Student: The target is a hydrogenase maturation protease from Chloroflexota: MKTLVLGLGNPLLCDDAVGLHTVRRLQPLLSGAADVEVDEDYRGGLRLMERLIGFDRAIIVDAICSGAAPGTVHRLSPDGIPTQHSASAHDANLRTALEFGRQAGAQLPADDRILLIGIEASDVLSFRESLTPEVQAAIPGAVRMILEELEAGRGKT

The starting binder is a nanobody: QVQLQESGGGLVQAGGSLRLSCAASGRISGINVTGWYRQAPGKERELVATIFSRGERSYADSVRGRFTIARDNAKNTVYLQMNSLNPEDTAVYYCNALREDLDTGDFYQYWGQGTQVTVSS

Folding the sequences together gives this model.
Amino acid sequence: MKTLVLGLGNPLLCDDAVGLHTVRRLQPLLSGAADVEVDEDYRGGLRLMERLIGFDRAIIVDAICSGAAPGTVHRLSPDGIPTQHSASAHDANLRTALEFGRQAGAQLPADDRILLIGIEASDVLSFRESLTPEVQAAIPGAVRMILEELEAGRGKT
Amino acid sequence: QVQLQESGGGLVQAGGSLRLSCAASGRISGINVTGWYRQAPGKERELVATIFSRGERSYADSVRGRFTIARDNAKNTVYLQMNSLNPEDTAVYYCNALREDLDTGDFYQYWGQGTQVTVSS
């Protein structure tokens, strides 16, 4: 089983970078795991779909603005991702991108093997390289959730 | 919008080779997926080969090892090299492109007009 753990975001837009910070925390913890690849990107849509090609499972970490308290960590599937009027621009239309990719012959993970970890952001607009305190504080919990998911997936293959 | 122009079809004897070209023009920024489909008489259109913008390629089982898809980004052209052709490869071959609008995030699909490939025994 080959798993991609992918952080999405813009490092210059405050809390929009939370996915990037989360996977940077994971990378040393997973450096010896040949079955897990950790990476960063800034775009969703077809670019995101292409990054998933050749993986059996994916965990995507991104900022979300859904109205919950900043720092709240959500577990979502591709079906649960809001439409393109959604709280997260990076993973808008992921469901549709996956459908097109599969129709075009891409070997993509099944929907139930793709997990979105959405971290509720406070500020995604300020030009700042640091996270707000509430969002920064969410990272350890998000890291634990991802590590638990990775261990649970190994039991299912 | 996007226009796709196929070329390179024709008549060839079994065992021969052809190279199809699909040139893309118009609003081509954001094309992520380009592929070839074919439709034989009385059959459904089927996927033949795909190339993704990151370089991943996919082939139908019936053509794997005989056909190669490649891209020339400078010419905005995708090629299908078809070797060891047999009569079962006779079909109209269509180019297809999937584009993401970089401003809106909407997805669009485009088809060429098709080019005939005929393989005689």

How does it sit?

Tutor: Structures and binding outcomes here are all computed, not measured. Numbering is sequential along each chain, with no antibody scheme, and residues are the binder's unless I assign them to the target.

In CDR3, F107 lies against target G45, L46, N93, T96, A97 and F100. L98 touches target L46 and F100, while E100 and G105 hydrogen-bond to target L46 and N93, respectively. In CDR2, F52 rests on target E50, I53, A104 and A106, and T50 and S58 bond to the backbone of target A104 and G105. S53, R54 and CDR1's N32 all bond to target E50.

Student: What happens in the first trial, S53R+E100K+G105L?

Tutor: Predicted binding is much weaker, and no reliable pose emerges. All three positions make hydrogen bonds in the starting design. Two new positive charges near a site bearing arginines may be unfavorable, but the substitutions cannot be judged separately.

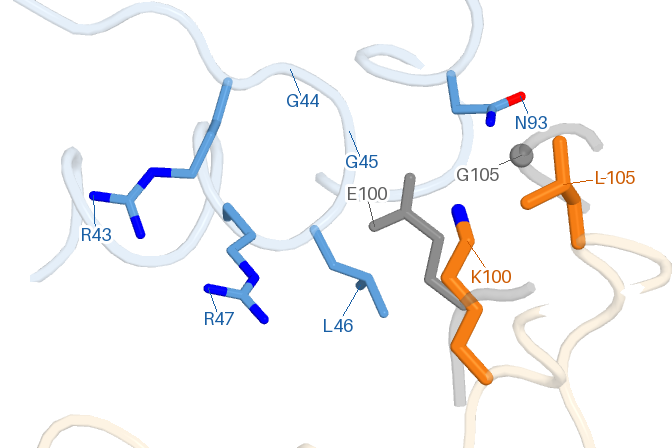
E100K and G105L near target L46, R47 and N93, with old side chains gray, new ones orange and target residues blue. These views use one predicted model apiece and draw its polar contacts as dashes; only those that persist from model to model count as bonds in the text.

Student: And R54F+S58H+L98F?

Tutor: Predicted affinity decreases. F54 packs against target R47 and E50, and H58 keeps serine's backbone bond. F98 trades target L46 for Q103, to which Y37 also gains a bond. Losing that L46 contact may matter, though the contacts give no clear cause.

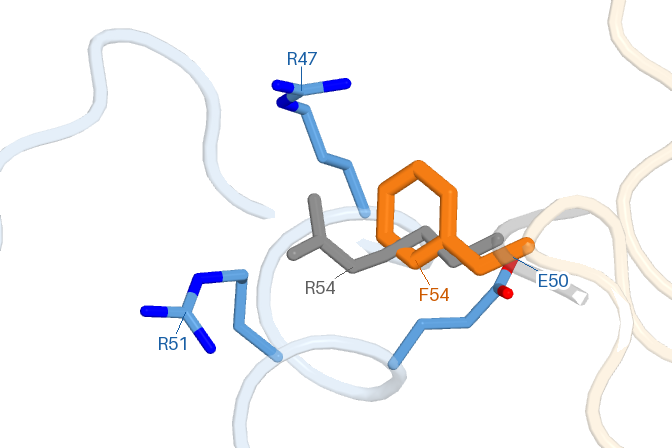
R54F beside target R47, E50 and R51.

Student: What about R99I+E100I+F107S, all in CDR3?

Tutor: This is predicted to impair binding severely, leaving the pose uncertain. R99 only grazes target L46, but isoleucine cannot make E100's side-chain hydrogen bond, and serine probably leaves much of F107's broad patch uncovered.

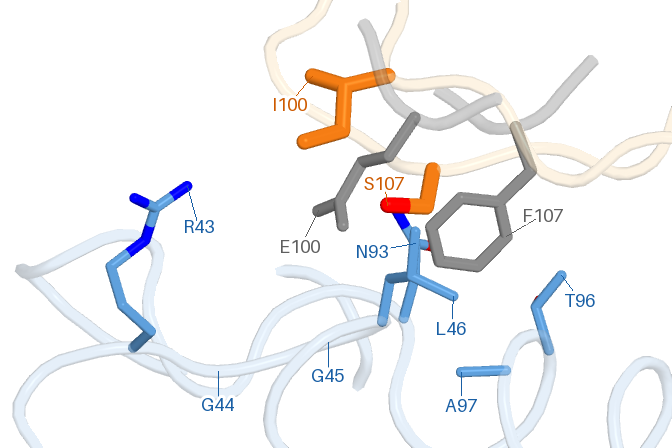
F107S and E100I with target L46, N93, T96 and A97.

Student: How does T50E+L98R+E100Q fare?

Tutor: The modelled interaction gets far weaker, with no dependable placement. Charges replace T50, which sits against target A104, and L98, which touches target L46 and F100. Burying charge against such nonpolar neighbors is a plausible cost.

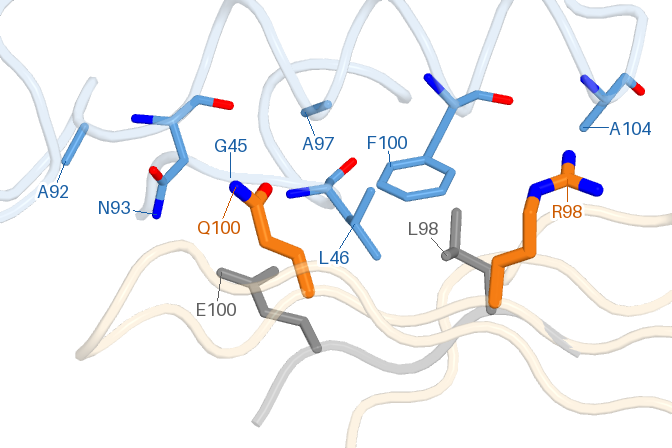
E100Q and L98R overlaid on the earlier pose, near target L46 and F100.

Student: And F52V+R54S+G105F?

Tutor: Predicted affinity falls sharply, and the binder finds no convincing position. Valine likely cannot span the surface F52 covers. R54's packing on target E50 and G105's bond to target N93 may also suffer.

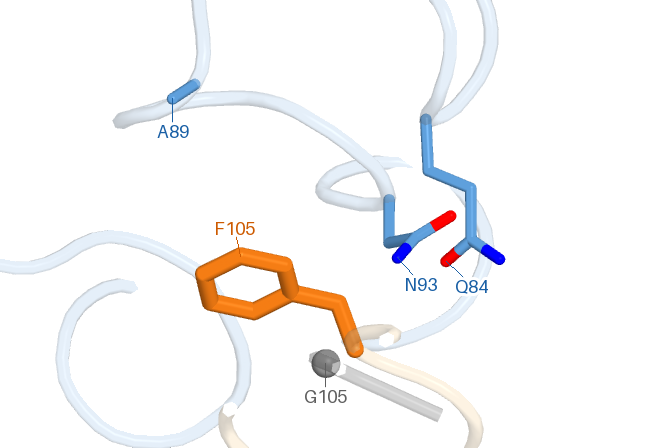
G105F overlaid on the earlier pose, near target Q84, A89 and N93.

Student: What does N32F+T50D+L102V do?

Tutor: It is predicted to weaken binding greatly, without a trustworthy pose. Phenylalanine cannot reproduce N32's bond to target E50, and aspartate brings charge beside target A104. L102 only skims target R43, so it seems the least likely cause.

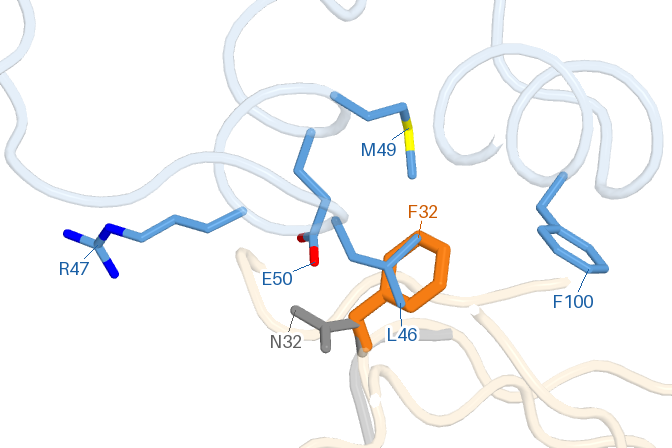
N32F overlaid on the earlier pose, beside target L46, R47 and E50.

Student: How about E56H+E100Q?

Tutor: Predicted binding is stronger, making this the current lead. H56 still packs against target I53, Q100 keeps the backbone bond to target L46, and F52 gains target M49. Contacts with target G45 and G105's bond to target N93 drop away. Removing two negative charges while keeping their main contacts may help. The earlier loss involving E100Q now looks more attributable to T50E or L98R.

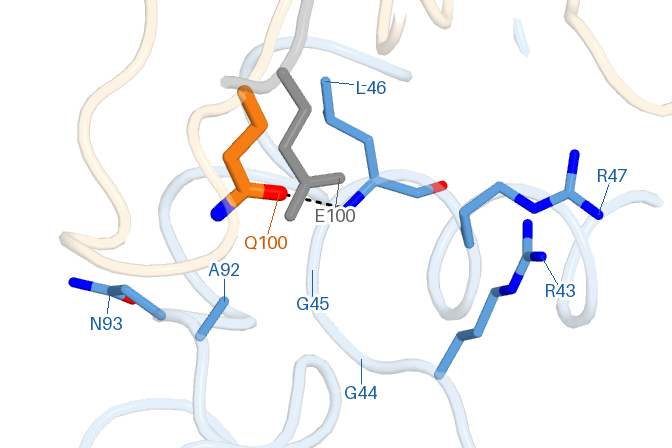
E100Q near target G45, L46 and R47.

Student: On that lead, what about F52P+R54P+S58Y?

Tutor: Predicted affinity drops steeply, and the pose is unresolved. F52's ring disappears, and proline lacks the backbone NH with which position 54 can bond to target E50. Two prolines could also distort CDR2, while tyrosine replaces a small residue against target G105.

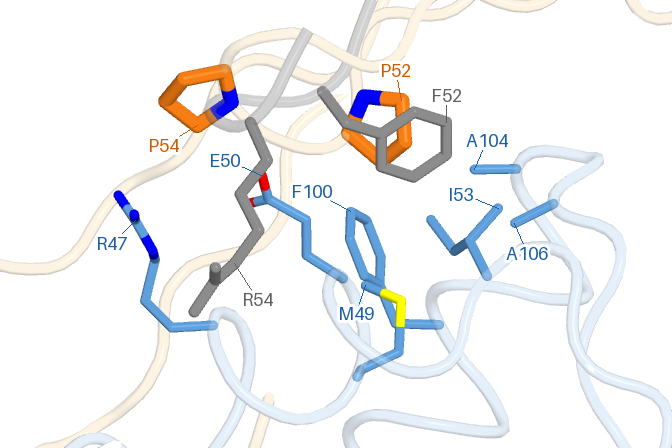
F52P and R54P with target M49, E50, I53 and A104.

Student: And S53A+R54E+S58A, also in CDR2?

Tutor: This is predicted to improve binding and becomes the current lead. R54 lies near the like charges of target R47 and R51, whereas E54 forms a salt bridge with target R43. That may outweigh its own closeness to target E50. Positions 53 and 54 keep their backbone bonds to that glutamate, and A58 still touches target G105. Both serines' side-chain bonds appear dispensable.

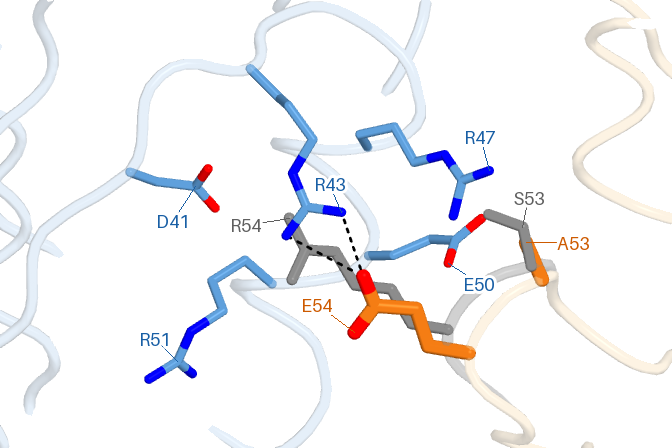
R54E and S53A among target R43, R47, E50 and R51.

Student: What comes of T50F+H56S?

Tutor: The modelled interaction gets much weaker, with no credible pose. Phenylalanine lacks the hydroxyl that bonds to target A104 and may crowd that spot, while serine offers target I53 less surface than histidine.

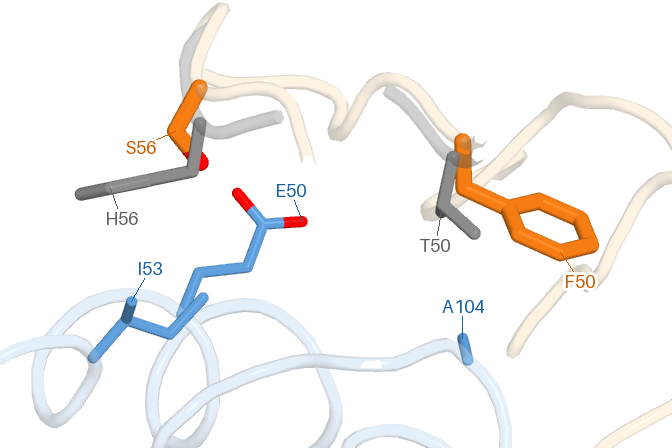
T50F and H56S overlaid on the earlier pose, near target I53 and A104.

Student: And N32R+E54R?

Tutor: Predicted binding is essentially unchanged, so the lead stays. R32 gains a salt bridge with target E50 but sits near target R47. R54 gives up the bridge to target R43 and approaches target R51, and framework L47 loses target A104. Gains and losses may cancel on this surface of mixed charge.

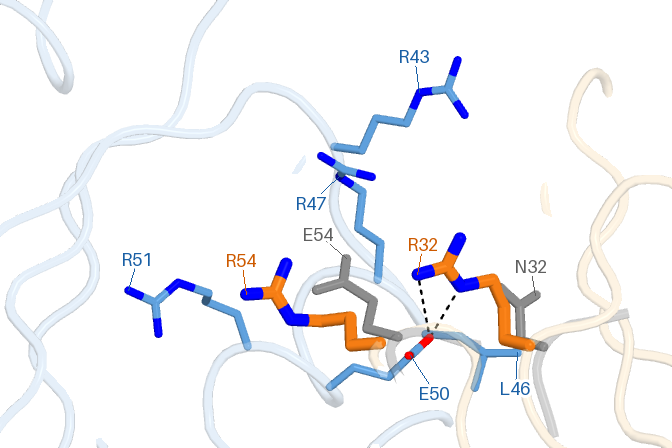
E54R and N32R with target R43, R47, E50 and R51.

Student: What about A58S+Q100E+F107R?

Tutor: Predicted affinity decreases greatly. S58 and E100 restore starting residues and their contacts, which casts suspicion on F107R. Arginine bonds to target N93 and T96 but loses target F100, and T50 stops packing against target A104. Polar bonds seem a poor substitute for the ring's nonpolar fit.

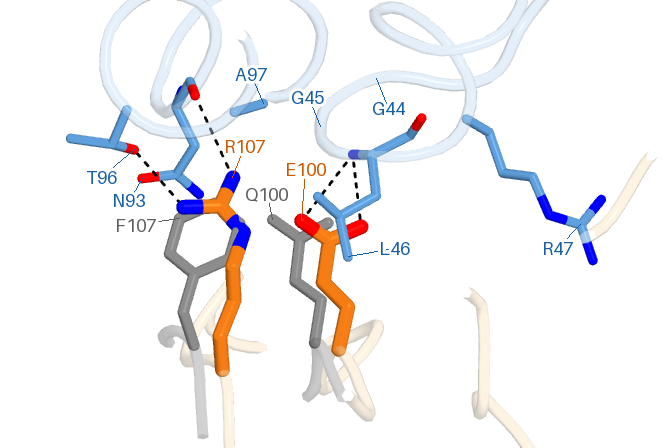
F107R and Q100E near target L46, N93, T96 and A97.

Student: How does F52Y+Q109V turn out?

Tutor: Predicted binding is far weaker. Y52 bonds to the backbone of target A104 and A106 but no longer packs against the former, while V109 gains contact with target F100. The hydroxyl might disturb a snug fit, though these contacts hardly explain so large a loss.

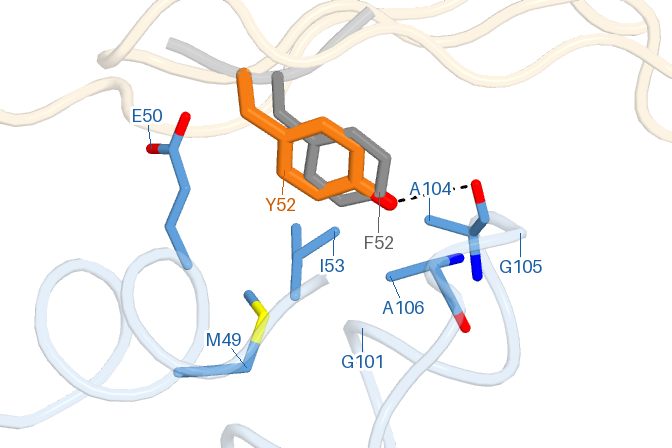
F52Y with target M49, I53, A104 and A106.

Student: And H56F+Q100H+G105Q?

Tutor: The set is predicted to impair binding. F56 adds target A106, and Q105 makes a backbone bond to target N93. However, H100 lacks glutamine's bond to target L46, and L98 loses that leucine too. A looser hold there may be responsible.

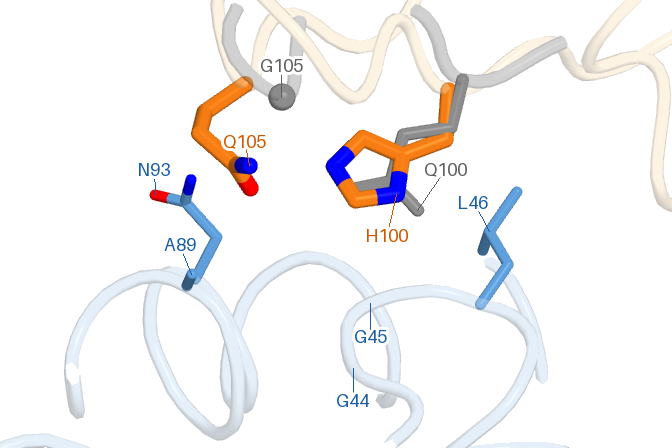
Q100H and G105Q near target G45, L46 and N93.

Student: What about I28T+N32D+V33F+L98V?

Tutor: Predicted affinity increases, and this becomes the current lead. In CDR1, D32 keeps target L46 and adds a salt bridge with target R47. Where V33 only brushes target A104, F33 packs against target L46, F100 and A104. V98 retains only target F100, which Q109 now also contacts. The ring may fill space the smaller valine frees, but no substitution is tested alone. Position 28 makes no lasting contact either way.

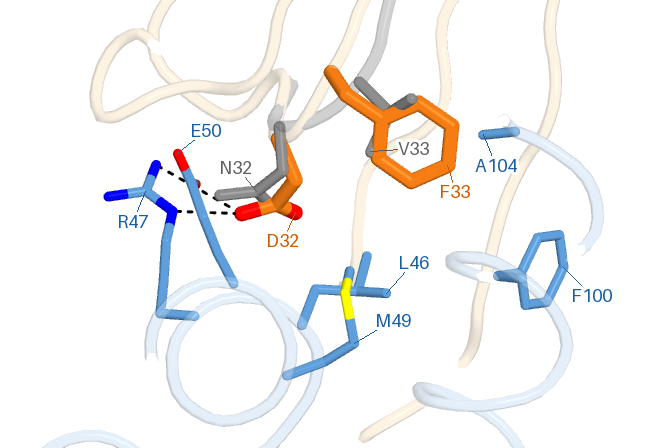
N32D and V33F against target L46, R47, F100 and A104.

Student: And F52P+A53G+F107Y?

Tutor: The modelled interaction gets far weaker, and no pose is reliable. Both broadly contacting phenylalanines change together, and glycine removes A53's packing against target R47. Any of these could contribute.

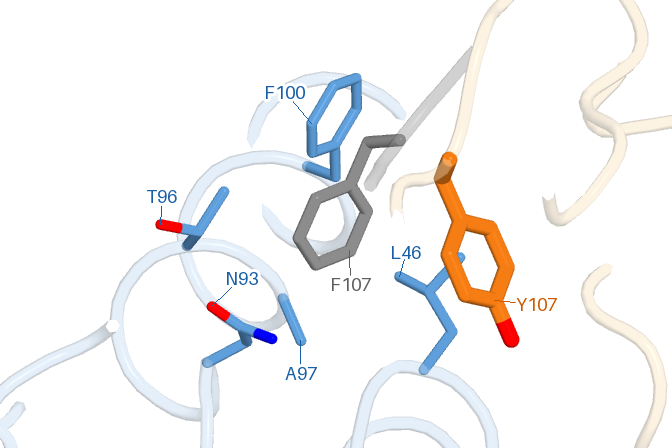
F107Y overlaid on the earlier pose, near target L46, A97 and F100.

Student: What does I31V+T50L+R99F+F107Y do?

Tutor: It is predicted to weaken binding substantially. Y107 keeps only target L46 from phenylalanine's patch. L50 touches target F100 but loses the bond to target A104, and F33 and F52 lose that alanine as well, with F52 also leaving target A106. V31 and F99 make little or no contact. The changes at 50 and 107 probably unseat the central packing.

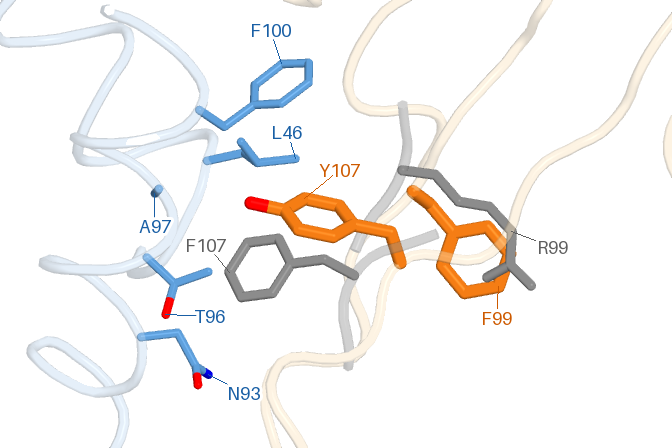
F107Y and R99F near target L46, N93, A97 and F100.

Student: Which design is best overall?

Tutor: The one carrying E56H+E100Q, S53A+R54E+S58A and I28T+N32D+V33F+L98V. Its predicted binding is much stronger than the starting design's, and its modelled interface is well defined.

Its sequence is: QVQLQESGGGLVQAGGSLRLSCAASGRTSGIDFTGWYRQAPGKERELVATIFAEGHRAYADSVRGRFTIARDNAKNTVYLQMNSLNPEDTAVYYCNAVRQDLDTGDFYQYWGQGTQVTVSS

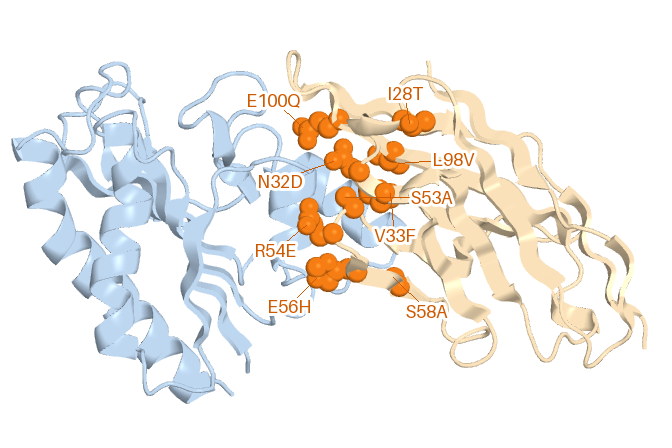
The final complex, with the target pale blue, the binder pale orange and side chains differing from the start as orange spheres.

Student: So what does this target want from a binder?

Tutor: The predictions favor a nonpolar core over target L46, F100 and A104, covered by phenylalanines at 33, 52 and 107, with a small hydrophobic residue at 98. They also favor T50, which is compact and bonds to the backbone of target A104. Every variant altering 50, 52 or 107 has much weaker predicted binding, although always alongside other substitutions.

Around that core, the best design uses acids at 32 and 54 to pair with target R47 and R43, though arginines at both positions do about as well in the one trial pairing them. CDR2's backbone and H56 bond to target E50, Q100 bonds to the backbone of target L46, and alanine suffices at 53 and 58.

The predictions argue against charge in the core, prolines in CDR2, larger residues at binder positions 50 and 105, and trading phenylalanine packing for extra hydrogen bonds, even with a change as modest as tyrosine.